Single substitutions in a nanobody directed at ferrous iron transport protein A

Target, ferrous iron transport protein A or a domain of it: MRRRHRGGRRGHQHGHGKARDLYGACVGKQYTVEEVPATALLSCLGICPKSVVRKKYCYRMGGPVLLQVGSREVAVGKDIASQIIVREV

Starting nanobody (VHH, 114 residues): QVQLQESGGGLVQAGGSLRLSCAASGSISSDVYMGWYRQAPGKQREFVAISGGTLEYVAGSVKGRFTISRDNAKNTVYLQMNSLEPEDTAVYYCNVPRGLGVYWGQGTQVTVSA

The two are predicted to dock like this:
């Protein structure tokens, strides 16, 4: 598979090197999902391997992670978000 | 800028119900998320619920007892609290996230007596 990207979007060094949990990942960035816990709910929400999500916000002090997944917004609790492995786009 | 005003707190017996309201002044899109947090004496502030767009989410510790809803025409978010327990005693704060920070209301006291 050839690689090609253009425009104002460029690959980041961090996107090549590190996978991390979604809960700990930086807010405001887009991520490719690499691993998810096995659950039909996440797949129905569009959160599955190779999906792209944007981490919009983290509701601290026990709150969920807010994601943009395609055209919808999804809240994922801390425990589940900690089990989702992502890599920066 | 956004100003938030909570109301509806008070003293209630265990097992009772209260409905909190948080009215936002200023320009707020219906897509902006509004949330509830609470802080019991001597404890850290903790998440309770959020509502925005079509999304509603409540913390696991209150799931099944608390419900969040929103009236976009009034720029108001509601927290319906049922089956209240003494452990729910706290100051309840409304919030709206922005940029680097969060707008907070002044809080409304909820006291649940045994």
């Amino acid at each position: 598979m050839r690689r090609r990207h253009r425009g104002g979007r460029r690959g980041h060094q961090h996107g090549h090197g590190k996978a991390r949990d979604l809960y700990g990942a930086c807010v405001g960035k887009q991520y490719t999902v690499e691993e998810v816990p096995a659950t039909a709910l996440l797949s129905c929400l569009g959160i599955c391997p190779k999906s792209v999500v944007r981490k919009k916000y983290c509701y601290r002090m026990g709150g969920p992670v807010l994601l943009q997944v395609g055209s919808r917004e999804v809240a994922v609790g801390k425990d589940i978000a900690s089990q989702i492995i992502v890599r920066e786009v | 800028q956004v100003q938030l005003q909570e109301s509806g707190g008070g003293l209630v017996q265990a097992g009772g119900s209260l409905r909190l309201s948080c009215a936002a002044s200023g320009s707020i899109s219906s897509d902006v998320y509004m949330g509830w947090y609470r802080q019991a004496p001597g404890k850290q502030r903790e998440f309770v619920a959020i509502s925005g767009g079509t999304l509603e989410y409540v913390a696991g510790s209150v799931k099944g007892r608390f419900t969040i809803s929103r009236d976009n025409a009034k720029n108001t978010v509601y927290l319906q609290m049922n089956s209240l327990e003494p452990e729910d005693t706290a100051v309840y704060y409304c919030n709206v996230p922005r940029g680097l920070g969060v707008y907070w209301g002044q809080g409304t006291q909820v006291t649940v007596s045994a």

The site comprised target strand residues Y57, Y59, G63, P64, L66, E73, V74 and A75, and loop residues V27, R60, M61, G62 and G77. The starting binder engaged it through all three CDRs and framework residues Y37, R45 and F47. Numbering is sequential along each chain, with no antibody scheme applied.

All structures and binding outcomes were predicted in silico, and none was measured. Each step made one binder substitution in the template, the best design up to that point, and was compared with it.

Step 1. P97L replaced a CDR3 proline that lay against target Y57 and Y59. Here the substitution kept predicted binding steady, and the template was unchanged. Leucine retained only the Y57 contact, while binder Y33 gained a hydrogen bond to target K56. The gain may have offset the loss.

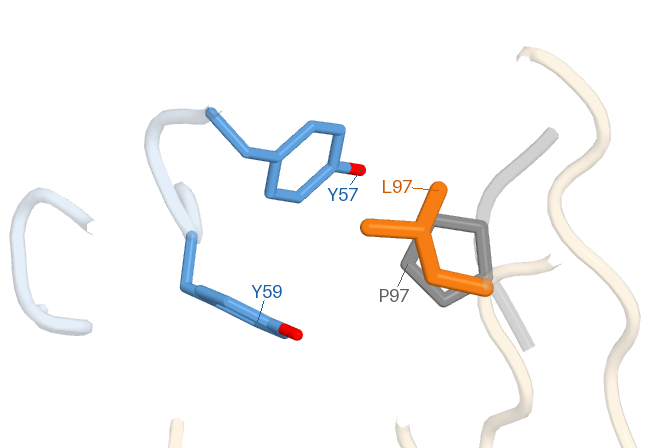
P97L near target Y57 and Y59, with the old side chain gray, the new one orange and target residues blue. Only one of the repeated predictions is pictured each time, with dashes for its possible hydrogen bonds; the text follows the consensus of the predictions, so the two can differ.

Step 2. Y33L removed a CDR1 tyrosine that contacted target L66 and E73 and hydrogen-bonded to the latter. Modelled binding stayed put, and tyrosine was retained. Leucine gave up E73 but met target Y59 as well as L66, suggesting that new nonpolar contact could compensate.

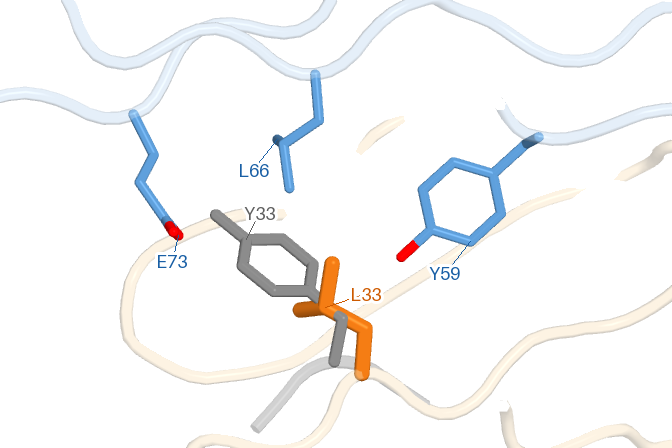
Y33L with target Y59, L66 and E73.

Step 3. Y57D exchanged the binder's CDR2 tyrosine, which rested on target P64 and A75, for aspartate. In the presence of Y57D, predicted binding appeared greatly diminished, and the variant was discarded. No reliable binding arrangement emerged. A short, charged side chain was probably a poor cover for these nonpolar residues.

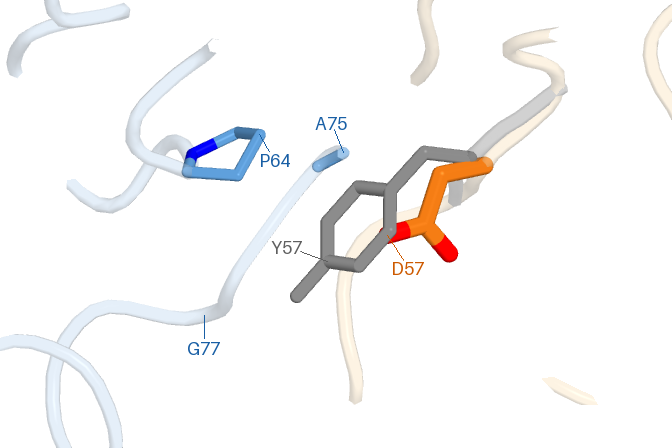
Y57D overlaid on the template's pose, with target P64, A75 and G77.

Step 4. G53R added a long, basic side chain at a CDR2 glycine that had no consistent target contact. Introducing it raised computed binding, and the variant became the template. Arginine formed no lasting contact either, so the contacts left the improvement unexplained.

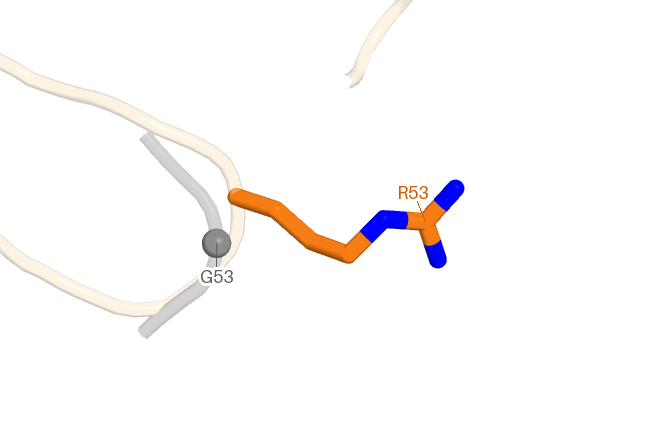
G53R, with no target residue close enough to be drawn.

Step 5. I50R altered a CDR2 isoleucine that sat against target Y59. The predicted verdict on binding was strongly unfavorable, and isoleucine stayed. The variant could not be placed on the target with confidence. Arginine may have been too long and too polar for a space suited to a compact hydrophobic group.

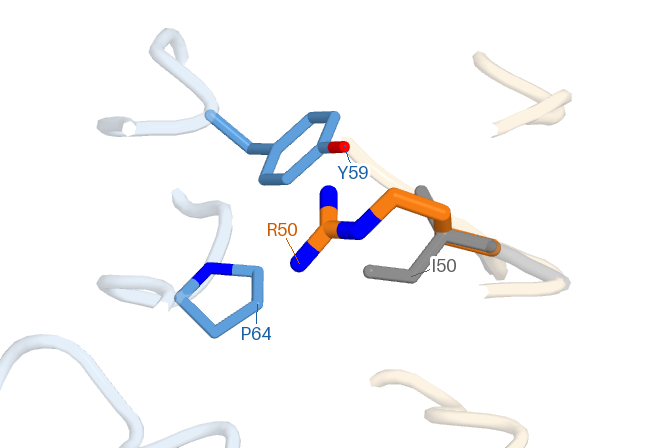
I50R overlaid on the template's pose, with target Y59 and P64.

Step 6. G101S changed a CDR3 glycine that grazed target Y57. Here predicted binding held level, and the template stood. Serine made no persistent contact, and binder P97 lost its contact with target Y59. Neither interaction seemed essential.

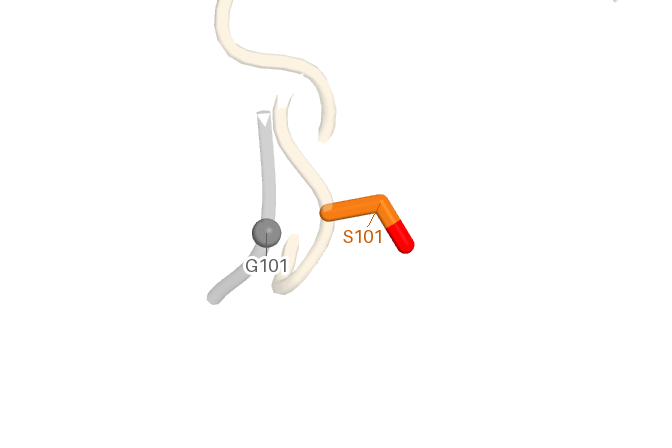
G101S, with no target residue within drawing range.

Step 7. Y57N put asparagine in place of the binder tyrosine covering target P64 and A75. Modelled binding went down sharply, and the substitution was dropped. As with aspartate, the pose was uncertain. Because asparagine is neutral, charge alone could not account for both results, and loss of the broad aromatic surface was the likelier cause.

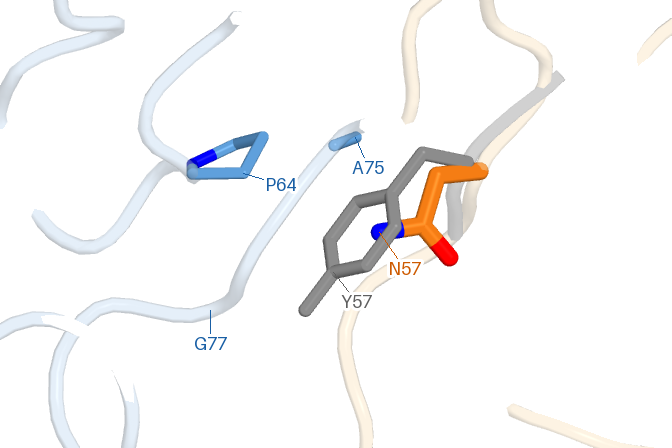
Y57N superimposed on the template's pose, with target P64, A75 and G77.

Step 8. V102Q replaced a CDR3 valine in marginal contact with target Y57. With glutamine present, predicted binding appeared unaffected, and valine remained in the template. The new side chain also only brushed that ring, so the position was probably exposed enough to accept an amide.

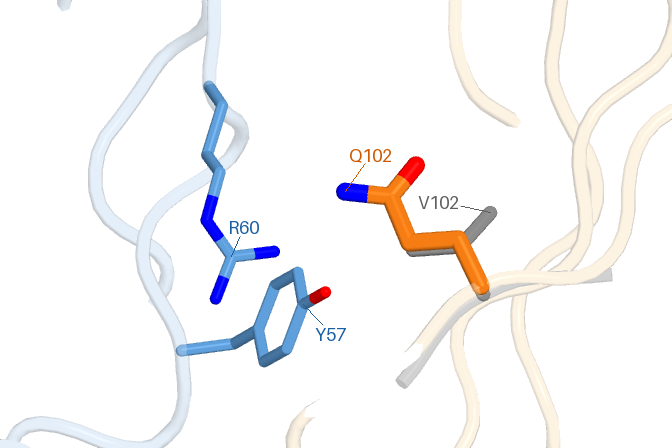
V102Q with target Y57 and R60.

Step 9. L55R exchanged a CDR2 leucine that touched target A75. Introducing arginine lowered computed binding severely, and it was not kept. No dependable pose was obtained. Although acidic target E73 lay nearby, the cost of setting a bulky, charged group against a largely nonpolar patch apparently outweighed any attraction.

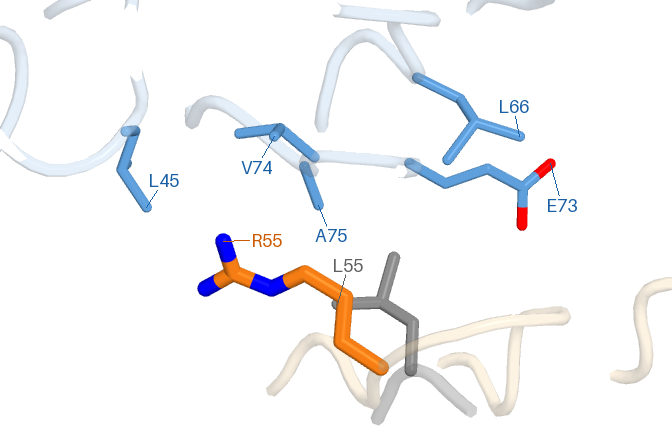
L55R overlaid on the template's pose, with target L45, L66, E73, V74 and A75.

Step 10. G99N added a side chain to a CDR3 glycine at the fringe of target Y57. The predicted effect on binding was unfavorable, and glycine was retained. Asparagine found no stable partner on the target. So faint an original contact explained little, although glycine may have allowed a useful loop conformation.

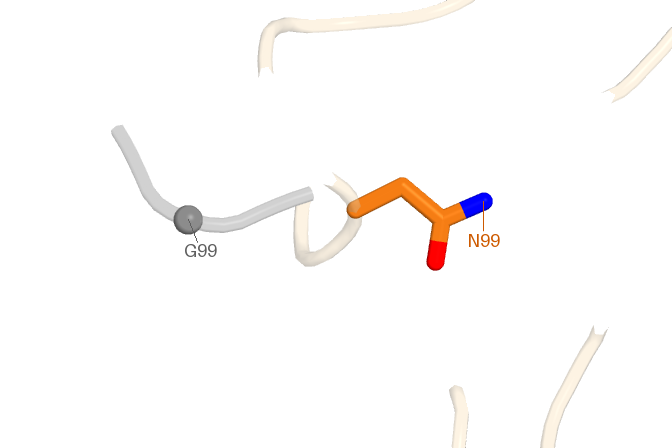
G99N, with the previous binder overlaid on the new pose and no target residue near enough to show.

Step 11. P97E placed an acid at the CDR3 proline adjoining target Y57 and Y59. Here the substitution greatly lowered predicted binding and was rejected. Glutamate contacted and hydrogen-bonded to target Y57 but lost Y59. Binder Y33 gained target Y59 and stopped packing against E73, binder Y37 gained packing with target R60, and binder F47 lost target G62. Since leucine had been tolerated, partial burial of a charge was a plausible cause, one the new hydrogen bond did not repay.

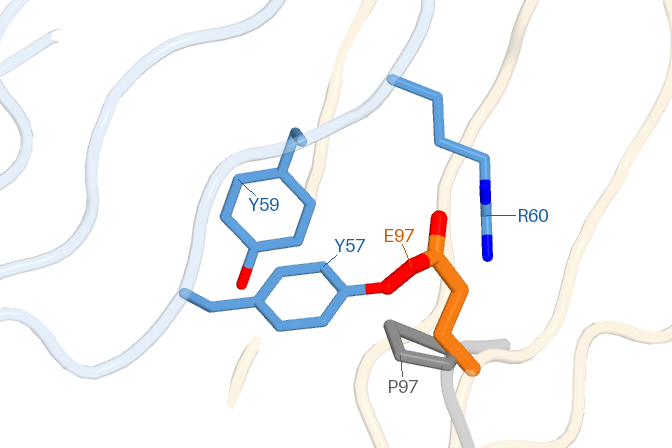
P97E with target Y57, Y59 and R60.

Step 12. P97V substituted valine for the same proline, beside target Y57 and Y59. Modelled binding went down, and proline stayed. As with leucine, only the Y57 contact survived, and binder Y33 gained a hydrogen bond to target K56. Contacts therefore did not distinguish the two variants, though valine's branching near the backbone may have fitted less well.

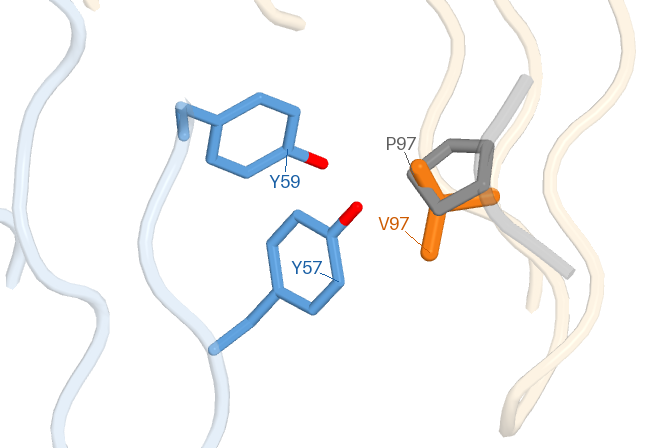
P97V with target Y57 and Y59.

Step 13. Y33F removed the hydroxyl from the CDR1 tyrosine that contacted target L66 and hydrogen-bonded to target E73. In its absence, predicted binding appeared diminished, and the template was unchanged. Phenylalanine still touched both residues but lacked the hydrogen bond. Leucine had lost that bond without penalty, perhaps because it reached target Y59, whereas phenylalanine lay against the acid with nothing gained in return.

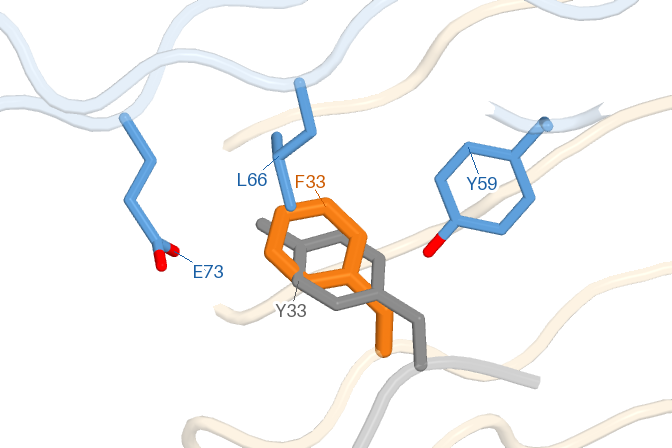
Y33F with target Y59, L66 and E73.

Step 14. V58L lengthened a CDR2 side chain that had no regular contact with the target. Introducing leucine raised computed binding, and this variant, which also carried G53R, became the template. Leucine likewise stayed clear of the target. An indirect effect on neighboring binder Y57 was conceivable, but the contacts offered no explanation.

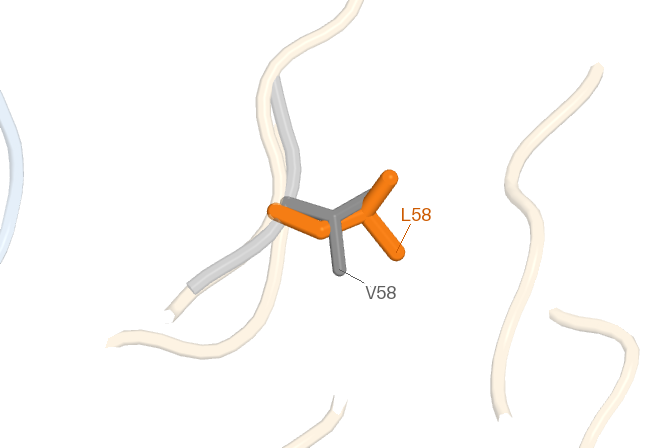
V58L, with no target residue close enough to be drawn.

Step 15. L100D made an acid of a CDR3 leucine that lacked sustained target contact in the template. The predicted verdict was neutral, and leucine was kept. Aspartate did not engage the target either and probably remained in solvent, where its charge cost little.

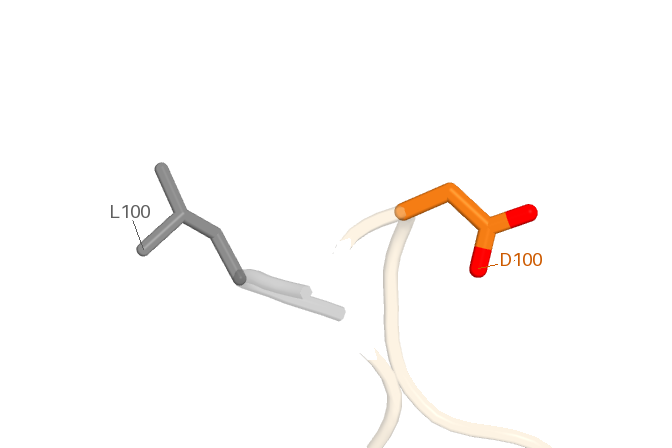
L100D, with the previous binder overlaid on the new pose and no target residue in range.

Step 16. V102L enlarged a CDR3 valine that, in this template, had no consistent target contact. Here the substitution raised predicted binding and was carried forward. Leucine settled against target Y57, and binder Y37 gained packing with target R60, while binder R45 lost target M61 and binder P97 lost target Y59. Greater reach combined with nonpolar character probably suited the ring, as valine and glutamine had at most skimmed it.

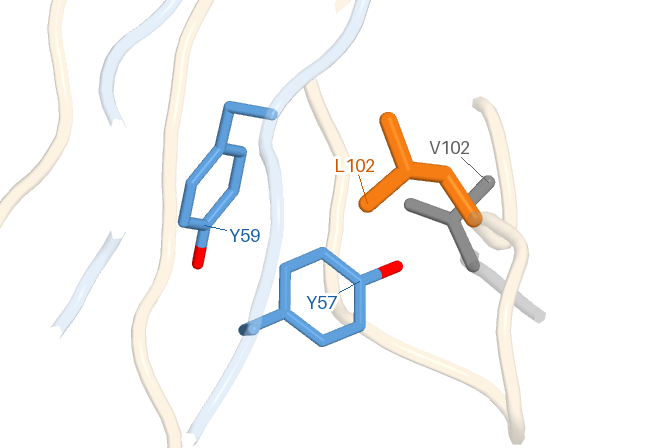
V102L with target Y57 and Y59.

The best design combined G53R, V58L and V102L. It had a confidently modelled interface and far better predicted binding than the starting nanobody.

Final sequence: QVQLQESGGGLVQAGGSLRLSCAASGSISSDVYMGWYRQAPGKQREFVAISGRTLEYLAGSVKGRFTISRDNAKNTVYLQMNSLEPEDTAVYYCNVPRGLGLYWGQGTQVTVSA

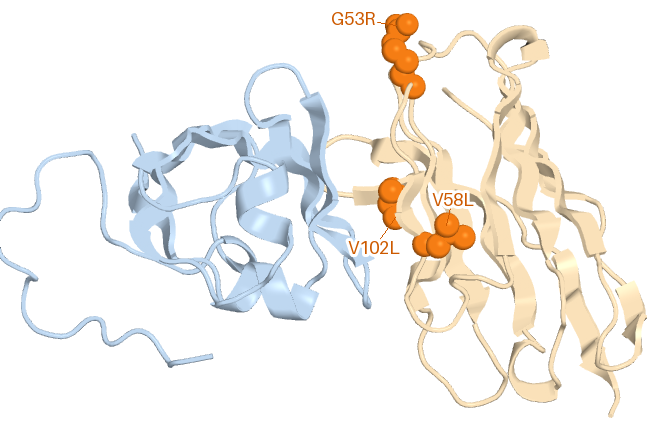
The final complex, with the target pale blue, the binder pale orange and side chains differing from the start as orange spheres.

Overall, the predictions favored nonpolar cover for the target's strands: an aromatic residue at binder position 57 over target P64 and A75, isoleucine at 50 against target Y59, and leucine at 55 along target E73, V74 and A75. Tyrosine at binder position 33 suited target L66 and E73, with leucine a comparable alternative.

Target Y57 was best served by proline at binder position 97, where leucine was also tolerated, and by leucine at 102. In the final model it also hydrogen-bonded to the backbone of binder G101, while binder L100 reached target V27. Framework residues Y37, F47 and W104 held the stretch from target Y59 to P64 through packing and hydrogen bonds to the R60 and M61 backbone, but were never varied.

Away from the contact surface, the predictions preferred binder R53 and L58 for unresolved reasons, and tolerated polar residues at CDR3 positions 100 to 102. They disfavored binder F33, V97 and N99 and, most strongly, arginine at 50 or 55, glutamate at 97 and short polar side chains at 57.